# Redesigning a nanobody against an EthD family reductase

The target, an EthD family reductase from Actinomycetota: MSKEPQTFAKWVVIWNLPPDTDVEAWEEWYWGHHVPLAIKMPGQVKYTVSKVEHVMYGAGYYRIAEQFFPDMDTLLASINSPEGKAVADDAGEFVVDLQLLASVETDVALDN

The starting nanobody, numbered straight along its chain: EVQLVESGGGLVQAGGSLRLSCVASGIFYGFFKMAWYRQPPGNERDWVATIGSRTIKYADSVKGRFTVSRDNAKNTLYLQMNSLEPEDTATYYCWDEWREIWGQGTLVTVSS

Here is the predicted structure of the unmutated complex.
Amino acid sequence: MSKEPQTFAKWVVIWNLPPDTDVEAWEEWYWGHHVPLAIKMPGQVKYTVSKVEHVMYGAGYYRIAEQFFPDMDTLLASINSPEGKAVADDAGEFVVDLQLLASVETDVALDN
Amino acid sequence: EVQLVESGGGLVQAGGSLRLSCVASGIFYGFFKMAWYRQPPGNERDWVATIGSRTIKYADSVKGRFTVSRDNAKNTLYLQMNSLEPEDTATYYCWDEWREIWGQGTLVTVSS
């Protein structure tokens, strides 16, 4: 018998690097400073970061970060917490073309 | 949705001071890059000051007289205006550069 699909809230952050960015230095800051701040955001149950390797069509982005929460209220409280505001402030002018999305995610059962 | 609301405008004599506030409300995730603009009567909107995470910049016409600041805990942006001159008369707007939204404006009138 099928079970009701699990849902959760997902905070999605997508960006490009400013022109003339030293990518190696940016990555050292990202992993050494920024990610540790983001880990402290309360209520998240999963946190992944990705690096875009290929743009197949449309607008290109450099990286995607995703943070998963039990529900939208927890997500909204987290991004508005002191920890969430510190993450936003730390990103500051180190990124461009910033996209911020709060979504409801549903696991879709695959065959078998 | 984020809303910006300015306040603190009014009538002041030349040489006087005012402090403007811009409060962010709604679903809000910190300030990234904010600016003050002003629109003198019958003229276009002119840039006044920008505040980012690590930078603050001013138009030449206001340097030394105006100070932009922010209080992230209160979701508030400030513009301290000293040594006001009649040419500072304008409707002042805060601008959230990342979200691309304007406040409704607050009128400042400087009498000679």

The structures and the effects of each sequence change are computed predictions, not measurements.

## CDR1 and CDR3

Q: Going by the prediction, would I regret ordering F32M/W98H?

A: No, predicted binding improves, and this candidate becomes the parent. In CDR1, F32 lay against target A88, L98 and L100, whereas M32 only brushes D89. In CDR3, H98 keeps tryptophan's contacts with target V95 and L98 and adds a hydrogen bond to the G92 backbone. Binder S53 and R54 also gain hydrogen bonds to target E93. The new polar contacts may outweigh the lost packing, though neither replacement is tested alone.

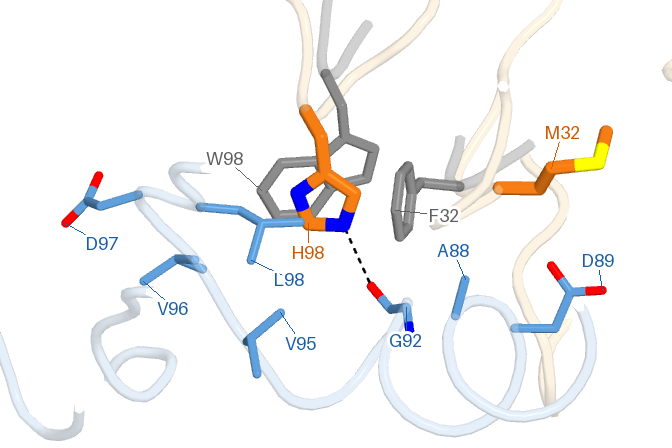
F32M/W98H near target A88, D89, G92, V95 and L98, with old side chains gray, new ones orange and target residues blue. Dashes in these pictures mark polar contacts in a single prediction; the text counts only contacts that most of the models share.

Q: What is your best estimate of what F28L/E100D does to binding?

A: It weakens it, by this estimate, so the parent stays. The ring of binder F28 rests on a hydrophobic patch of target W11, I79 and L100. The smaller leucine only grazes I79 and N80, and binder S53 loses a hydrogen bond to target E93. Binder position 100 has no steady contact either way, making the lost ring the likelier cause.

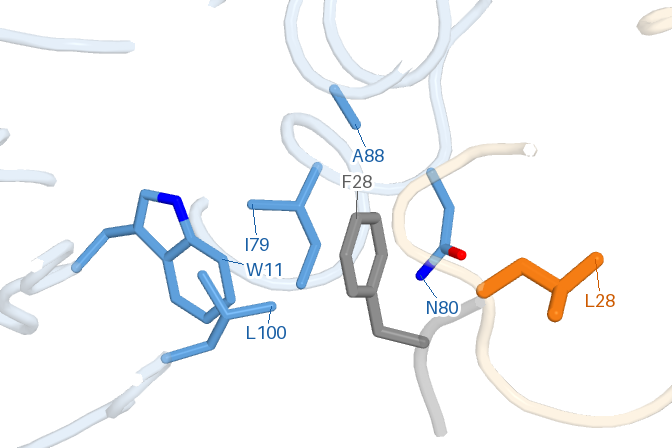
F28L beside target W11, I79, N80 and L100.

Q: Is F31R predicted to weaken binding?

A: Yes, sharply, and it is dropped. In CDR1, F31 sits among target A88, A91, L98 and L100. With arginine there, the nanobody cannot be placed reliably, plausibly because a charged group suits those nonpolar neighbors poorly.

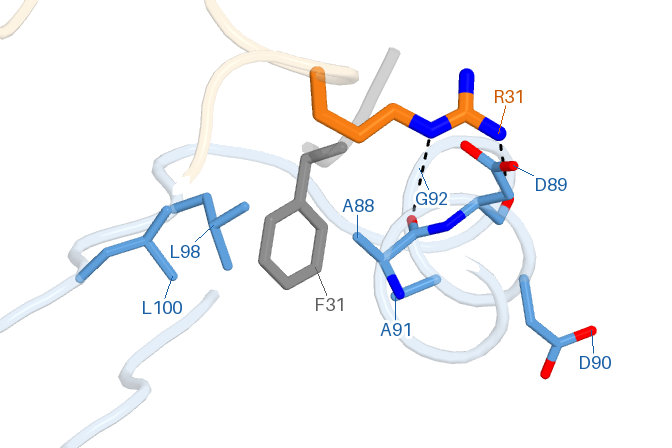
F31R beside target A88, A91, L98 and L100.

## CDR2 and its CDR1 neighbors

Q: Would the prediction make me regret ordering F28R/S53I?

A: Probably; modelled binding gets far worse, and the parent stands. Arginine puts a charge where binder F28 met target W11, I79 and L100. In CDR2, S53 hydrogen-bonds to target E93 and the D89 backbone, and isoleucine lacks its hydroxyl. No trustworthy complex emerges, so either could be responsible.

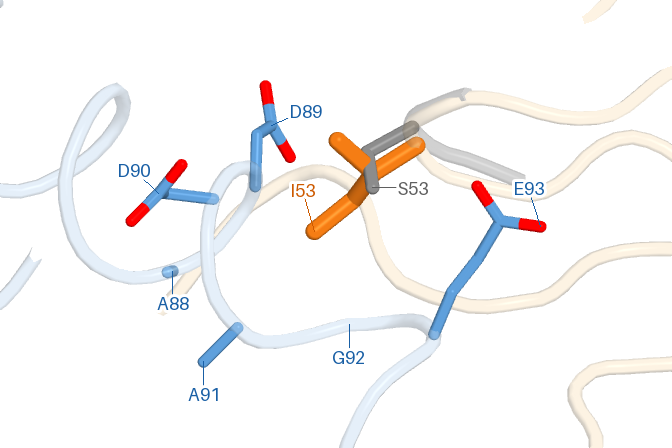
S53I near target D89, D90 and E93, with the candidate laid onto the parent's pose.

Q: By your estimate, does G52A strengthen, weaken or preserve binding?

A: Strengthens, by this estimate, giving a new parent. In CDR2, G52 hardly reached target E93, while alanine's methyl group settles against it and binder T55 gives up its own packing there. This single replacement probably fills a small gap, and may also steady the loop.

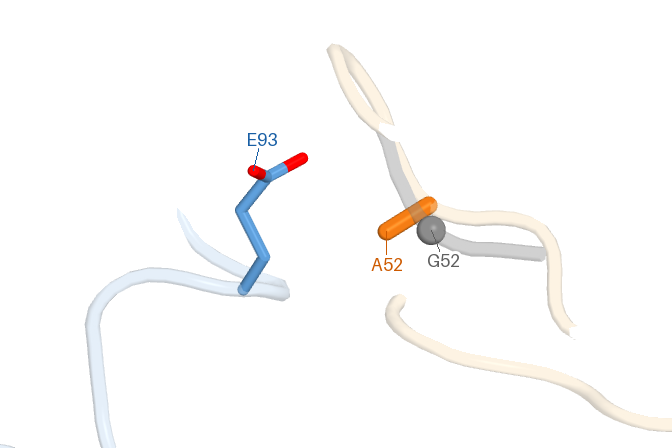
G52A beside target E93.

Q: Does F28Q/S53N weaken modelled binding?

A: Yes, greatly, so neither replacement is kept. In this parent, binder F28 only skims target I79 and N80, while S53 still bonds to D89 and E93. Both new amides can form hydrogen bonds, yet the candidate has no dependable placement, leaving the cause unclear.

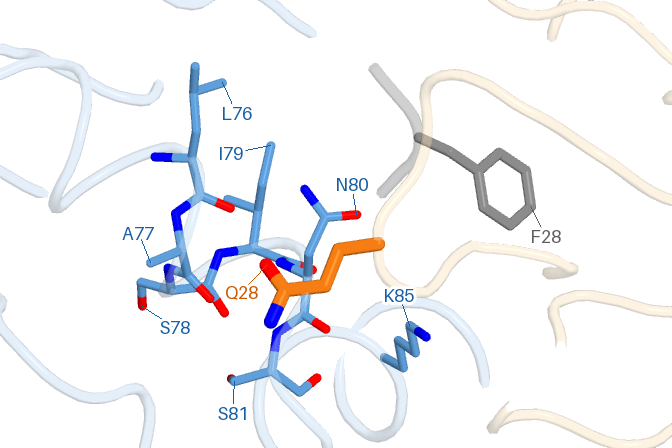
F28Q near target I79, N80 and K85, with the candidate laid onto the parent's pose.

Q: Is F31M/H98W an order I'd regret, if the prediction holds?

A: Probably; predicted binding drops steeply, and the parent is unchanged. Methionine replaces a binder ring that now has only slight contact with target A88 and D89. Tryptophan displaces the histidine that bonds to the target's G92 backbone beside V95 and L98. The resulting complex is too uncertain to show which matters more.

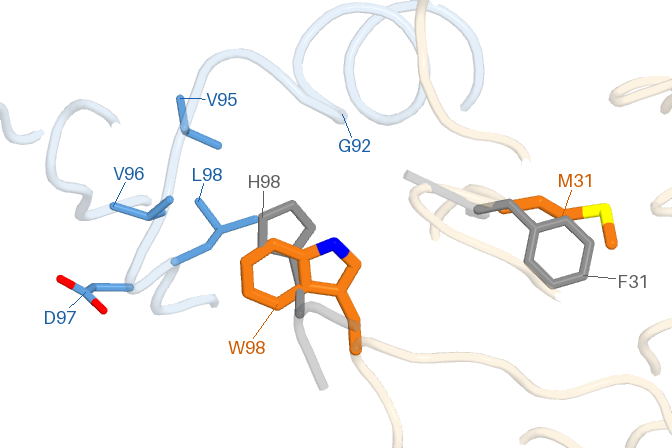
F31M/H98W, with target G92, V95 and L98 drawn.

Q: Which way do you estimate F28D/S53K moves binding?

A: Toward stronger predicted binding, and this becomes the parent. Binder D28 turns phenylalanine's glancing contact into a hydrogen bond with target N80. K53 trades serine's hydrogen bonds for a salt bridge with target D90, still lying against D89. Binder R54 gains a salt bridge to E93 and a bond to the D90 backbone, although framework N72 and N75 lose their bonds to target K85. Extra positive charge plausibly suits this acidic stretch, but the two replacements cannot be separated.

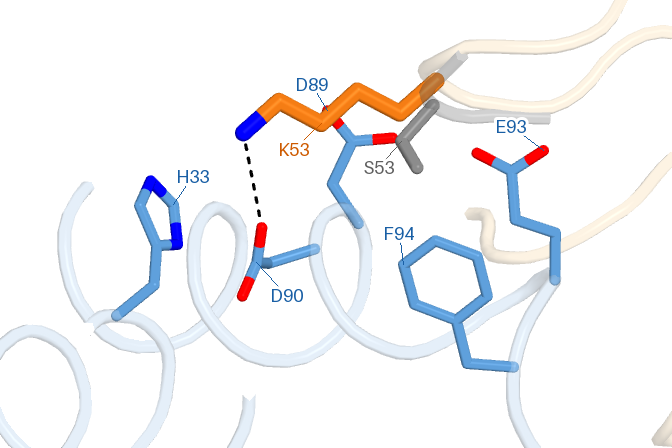
S53K beside target D89, D90 and E93.

Q: Should we expect D28F/Y29P to weaken binding?

A: No, it is predicted to strengthen it, and the candidate takes over as parent. Binder Y29 had covered target W11, I79, G84, A88 and L100, whereas P29 merely grazes N80. The restored F28 gives up aspartate's bond to N80 and takes over W11, I79 and L100. Binder I27 gains contact with target L76 and a backbone bond to N80, and framework N72 regains K85. Proline may shape CDR1 so that the neighboring ring serves the same patch.

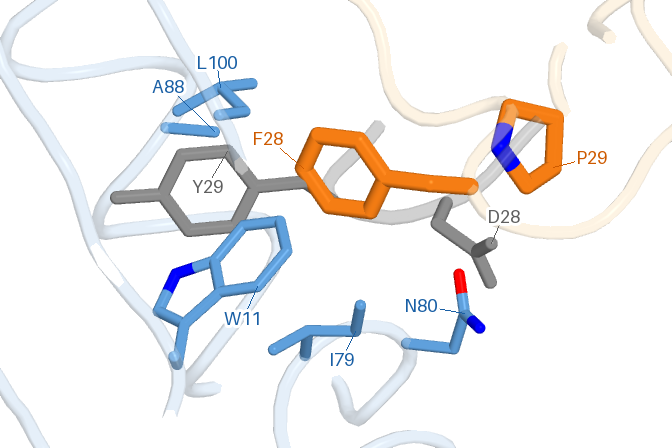
D28F/Y29P near target W11, I79, N80 and L100, with the old binder laid onto the new pose.

Q: On predicted binding, would I be sorry I ordered M32K/K53Y?

A: Probably; it comes out far worse and is set aside. Binder M32 now nestles against target A88, G92 and L98, an unpromising place for lysine's charge. Tyrosine cannot reproduce binder K53's salt bridge to target D90. Both are plausible costs, though there is no reliable structure to check.

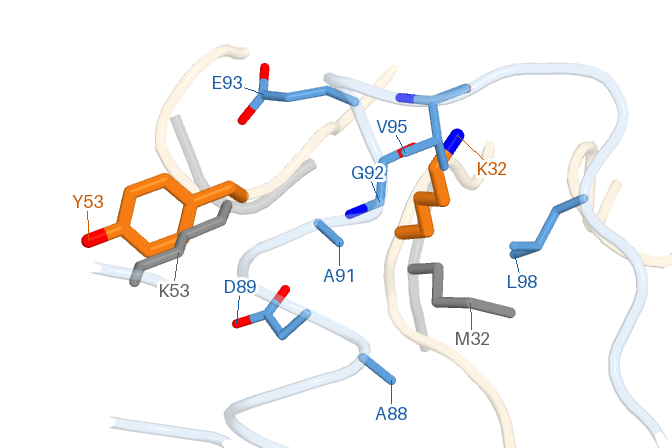
M32K/K53Y near target A88, D89, G92 and L98, with the candidate laid onto the parent's pose.

## The loops around target G92 and E93

Q: What is your estimate for binding with R54M/H98Y?

A: Much weaker, by this estimate, so the parent remains. Binder M54 still touches target E93 and F94, but loses arginine's hydrogen bonds and its salt bridges to D90 and E93. Y98 keeps histidine's contacts and adds a bond to the target's V95 backbone. That points toward the lost arginine, without clearing the tyrosine.

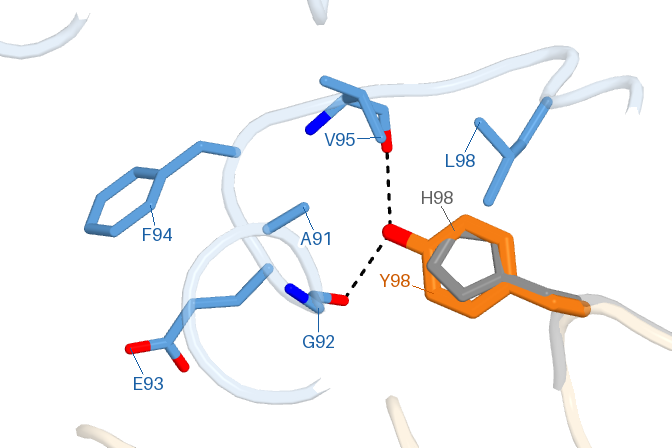
H98Y beside target G92, V95 and L98.

Q: Does F28Y/F31W weaken binding in the prediction?

A: Yes, severely, and it is not carried forward. Tyrosine adds a hydroxyl to the binder ring on target W11, I79 and L100, and tryptophan enlarges the ring near A88 and D89. The nanobody finds no convincing position, so staying aromatic is apparently not enough at one or both sites.

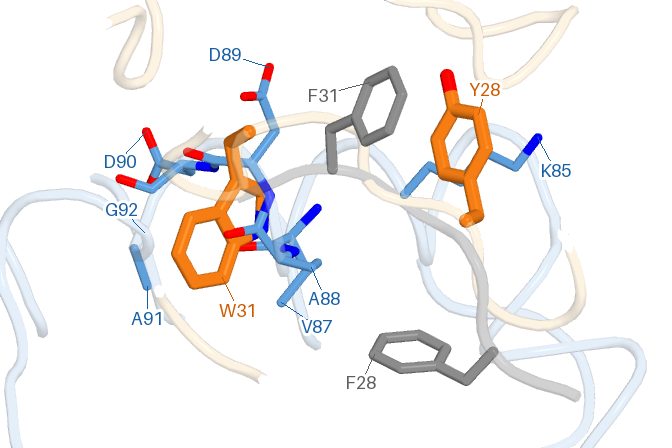
F28Y/F31W, with target K85, A88 and D89 drawn and the candidate laid onto the parent's pose.

Q: Would I regret ordering M32F/H98W, judging by the model?

A: Probably; restoring these starting residues makes predicted binding far worse, so the parent keeps M32 and H98. F32 holds target A88 but loses methionine's contacts with G92 and L98. W98 still bonds to the G92 backbone, but exchanges V95 for A91. Binder R54 loses its salt bridge to target E93, and N72 its bond to D89. The bulkier pair may disturb the surrounding fit.

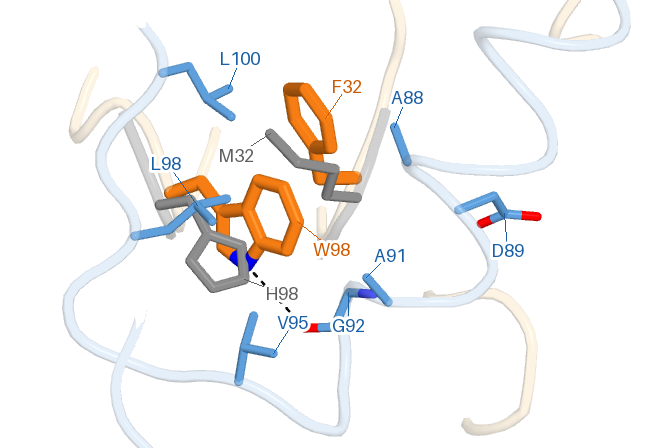
M32F/H98W near target A88, A91, G92, V95 and L98.

Q: Would you estimate that K53R/T55V strengthens, weakens or preserves binding?

A: Weakens it greatly, by this estimate, and the parent stays. Binder R53 keeps the salt bridge to target D90 and adds one to D89. V55 touches target E93 but forms neither of threonine's hydrogen bonds to it. Binder M32 and H98 also lose contact with target G92. The missing hydroxyl is one suspect, and an extra salt bridge evidently does not guarantee a gain.

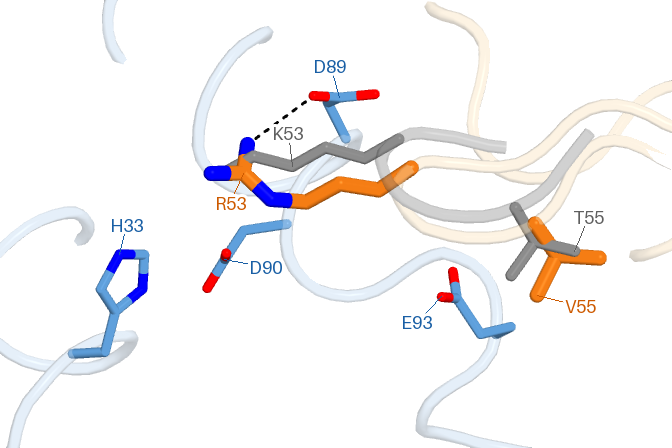
K53R/T55V near target D89, D90 and E93.

Q: Is F31L/K53S expected to weaken binding?

A: Yes, predicted binding falls, and the candidate is dropped. Binder L31 skims target A88 and D89 much as phenylalanine did. S53 hydrogen-bonds to target E93 but forfeits the D90 salt bridge, and binder R54 loses its E93 bridge and its bond to the D90 backbone. This largely undoes the contacts that arrived with lysine, suggesting that it supports its neighbor too.

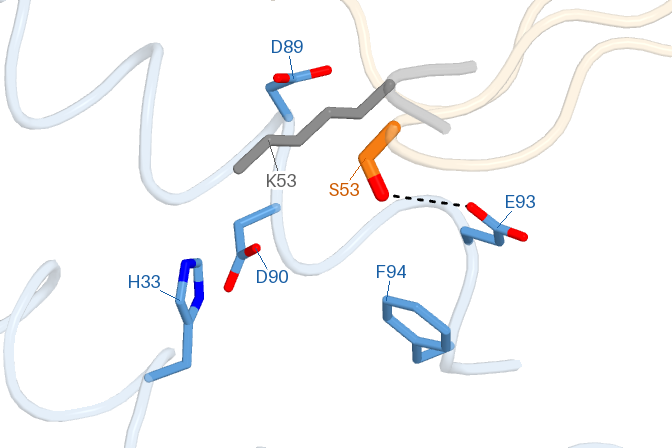
K53S beside target D89, D90 and E93.

## Along CDR1

Q: Is F31R/M32L something the prediction says I'd regret ordering?

A: Probably; computed binding is far worse, and the parent holds. Arginine replaces the binder ring near target A88 and D89, and branched leucine replaces methionine against A88, G92 and L98. No credible complex results. F31R was already damaging alone in an earlier parent, so this says little about leucine.

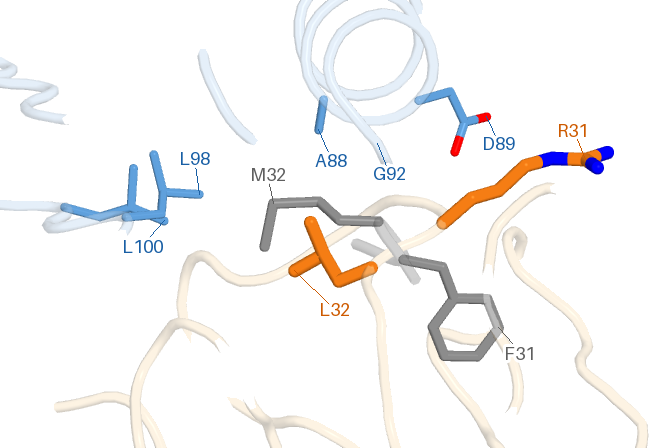
F31R/M32L near target A88, D89, G92 and L98.

Q: Could you estimate how K33N/T55P affects binding?

A: It weakens it greatly, by this estimate, and is discarded. Binder K33 scarcely met target G92, while N33 bonds to the backbones of G92 and E93. But P55, with neither a hydroxyl nor a backbone NH, loses threonine's hold on E93. Binder M32, K53 and R54 each shed a contact too, although K53 gains a bond to E93. Disruption of CDR2 probably outweighs the new bonds.

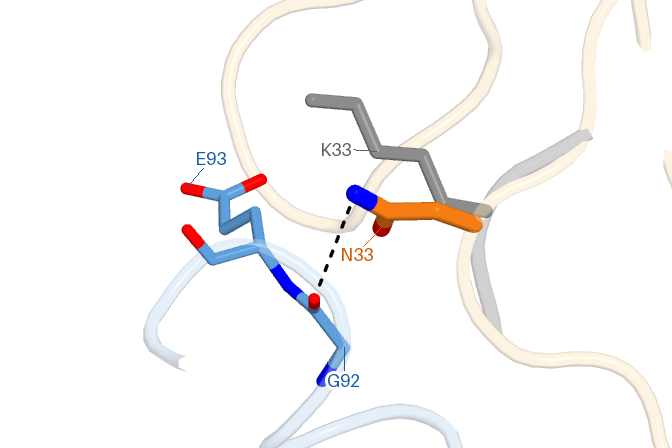
K33N beside target G92 and E93.

Q: Does I27R/F31T weaken predicted binding?

A: Yes, by a wide margin, so the parent is retained. Arginine brings charge to where binder I27 leans on target L76, and threonine removes the ring near A88 and D89. The model cannot settle on a placement, and neither replacement can be singled out.

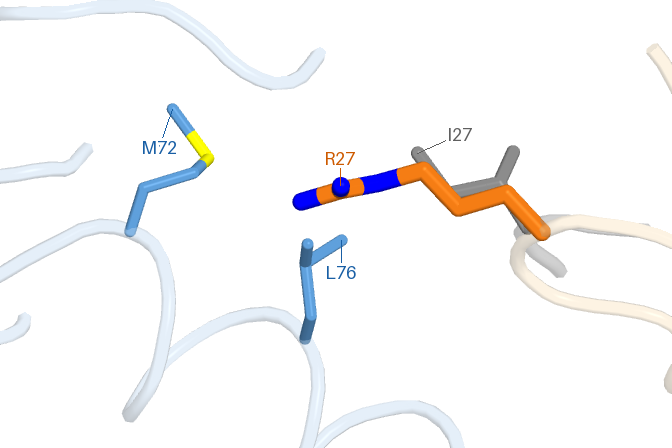
I27R beside target M72 and L76, with the candidate laid onto the parent's pose.

## The whole interface

The best design carries Y29P/F32M/G52A/S53K/W98H and is predicted to bind far better than the start, with a confidently modelled interface.

Its sequence: EVQLVESGGGLVQAGGSLRLSCVASGIFPGFMKMAWYRQPPGNERDWVATIAKRTIKYADSVKGRFTVSRDNAKNTLYLQMNSLEPEDTATYYCWDEHREIWGQGTLVTVSS

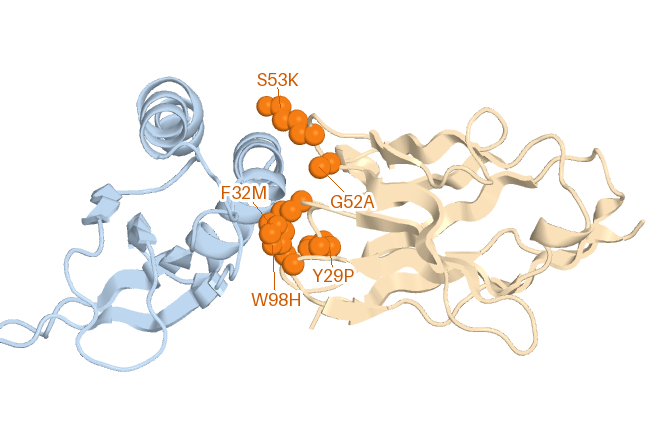
The final complex, with the target pale blue, the binder pale orange and side chains that differ from the start as orange spheres.

On the target's hydrophobic side, the predictions favor an aromatic ring against W11, I79 and L100, supplied here by binder F28 next to P29. Binder I27 covers target L76, and flexible M32 lies against A88, G92 and L98. They also favor keeping binder F31: every candidate replacing it fares worse, although its light final contacts do not explain why.

Against target D89, D90 and E93, they favor positive charge and hydrogen bonding from binder K53, R54 and T55, with a small methyl group at A52. Framework R70, N72 and N75 add polar contacts to target D89 and K85. In CDR3, compact H98 bonds to the target's G92 backbone while touching V95 and L98.

The predictions argue against arginine at binder position 31 and, less firmly because those replacements come in pairs, against positive charge at 27, 28 or 32, larger rings at 98, and removing the charge or hydroxyl from positions 53 to 55.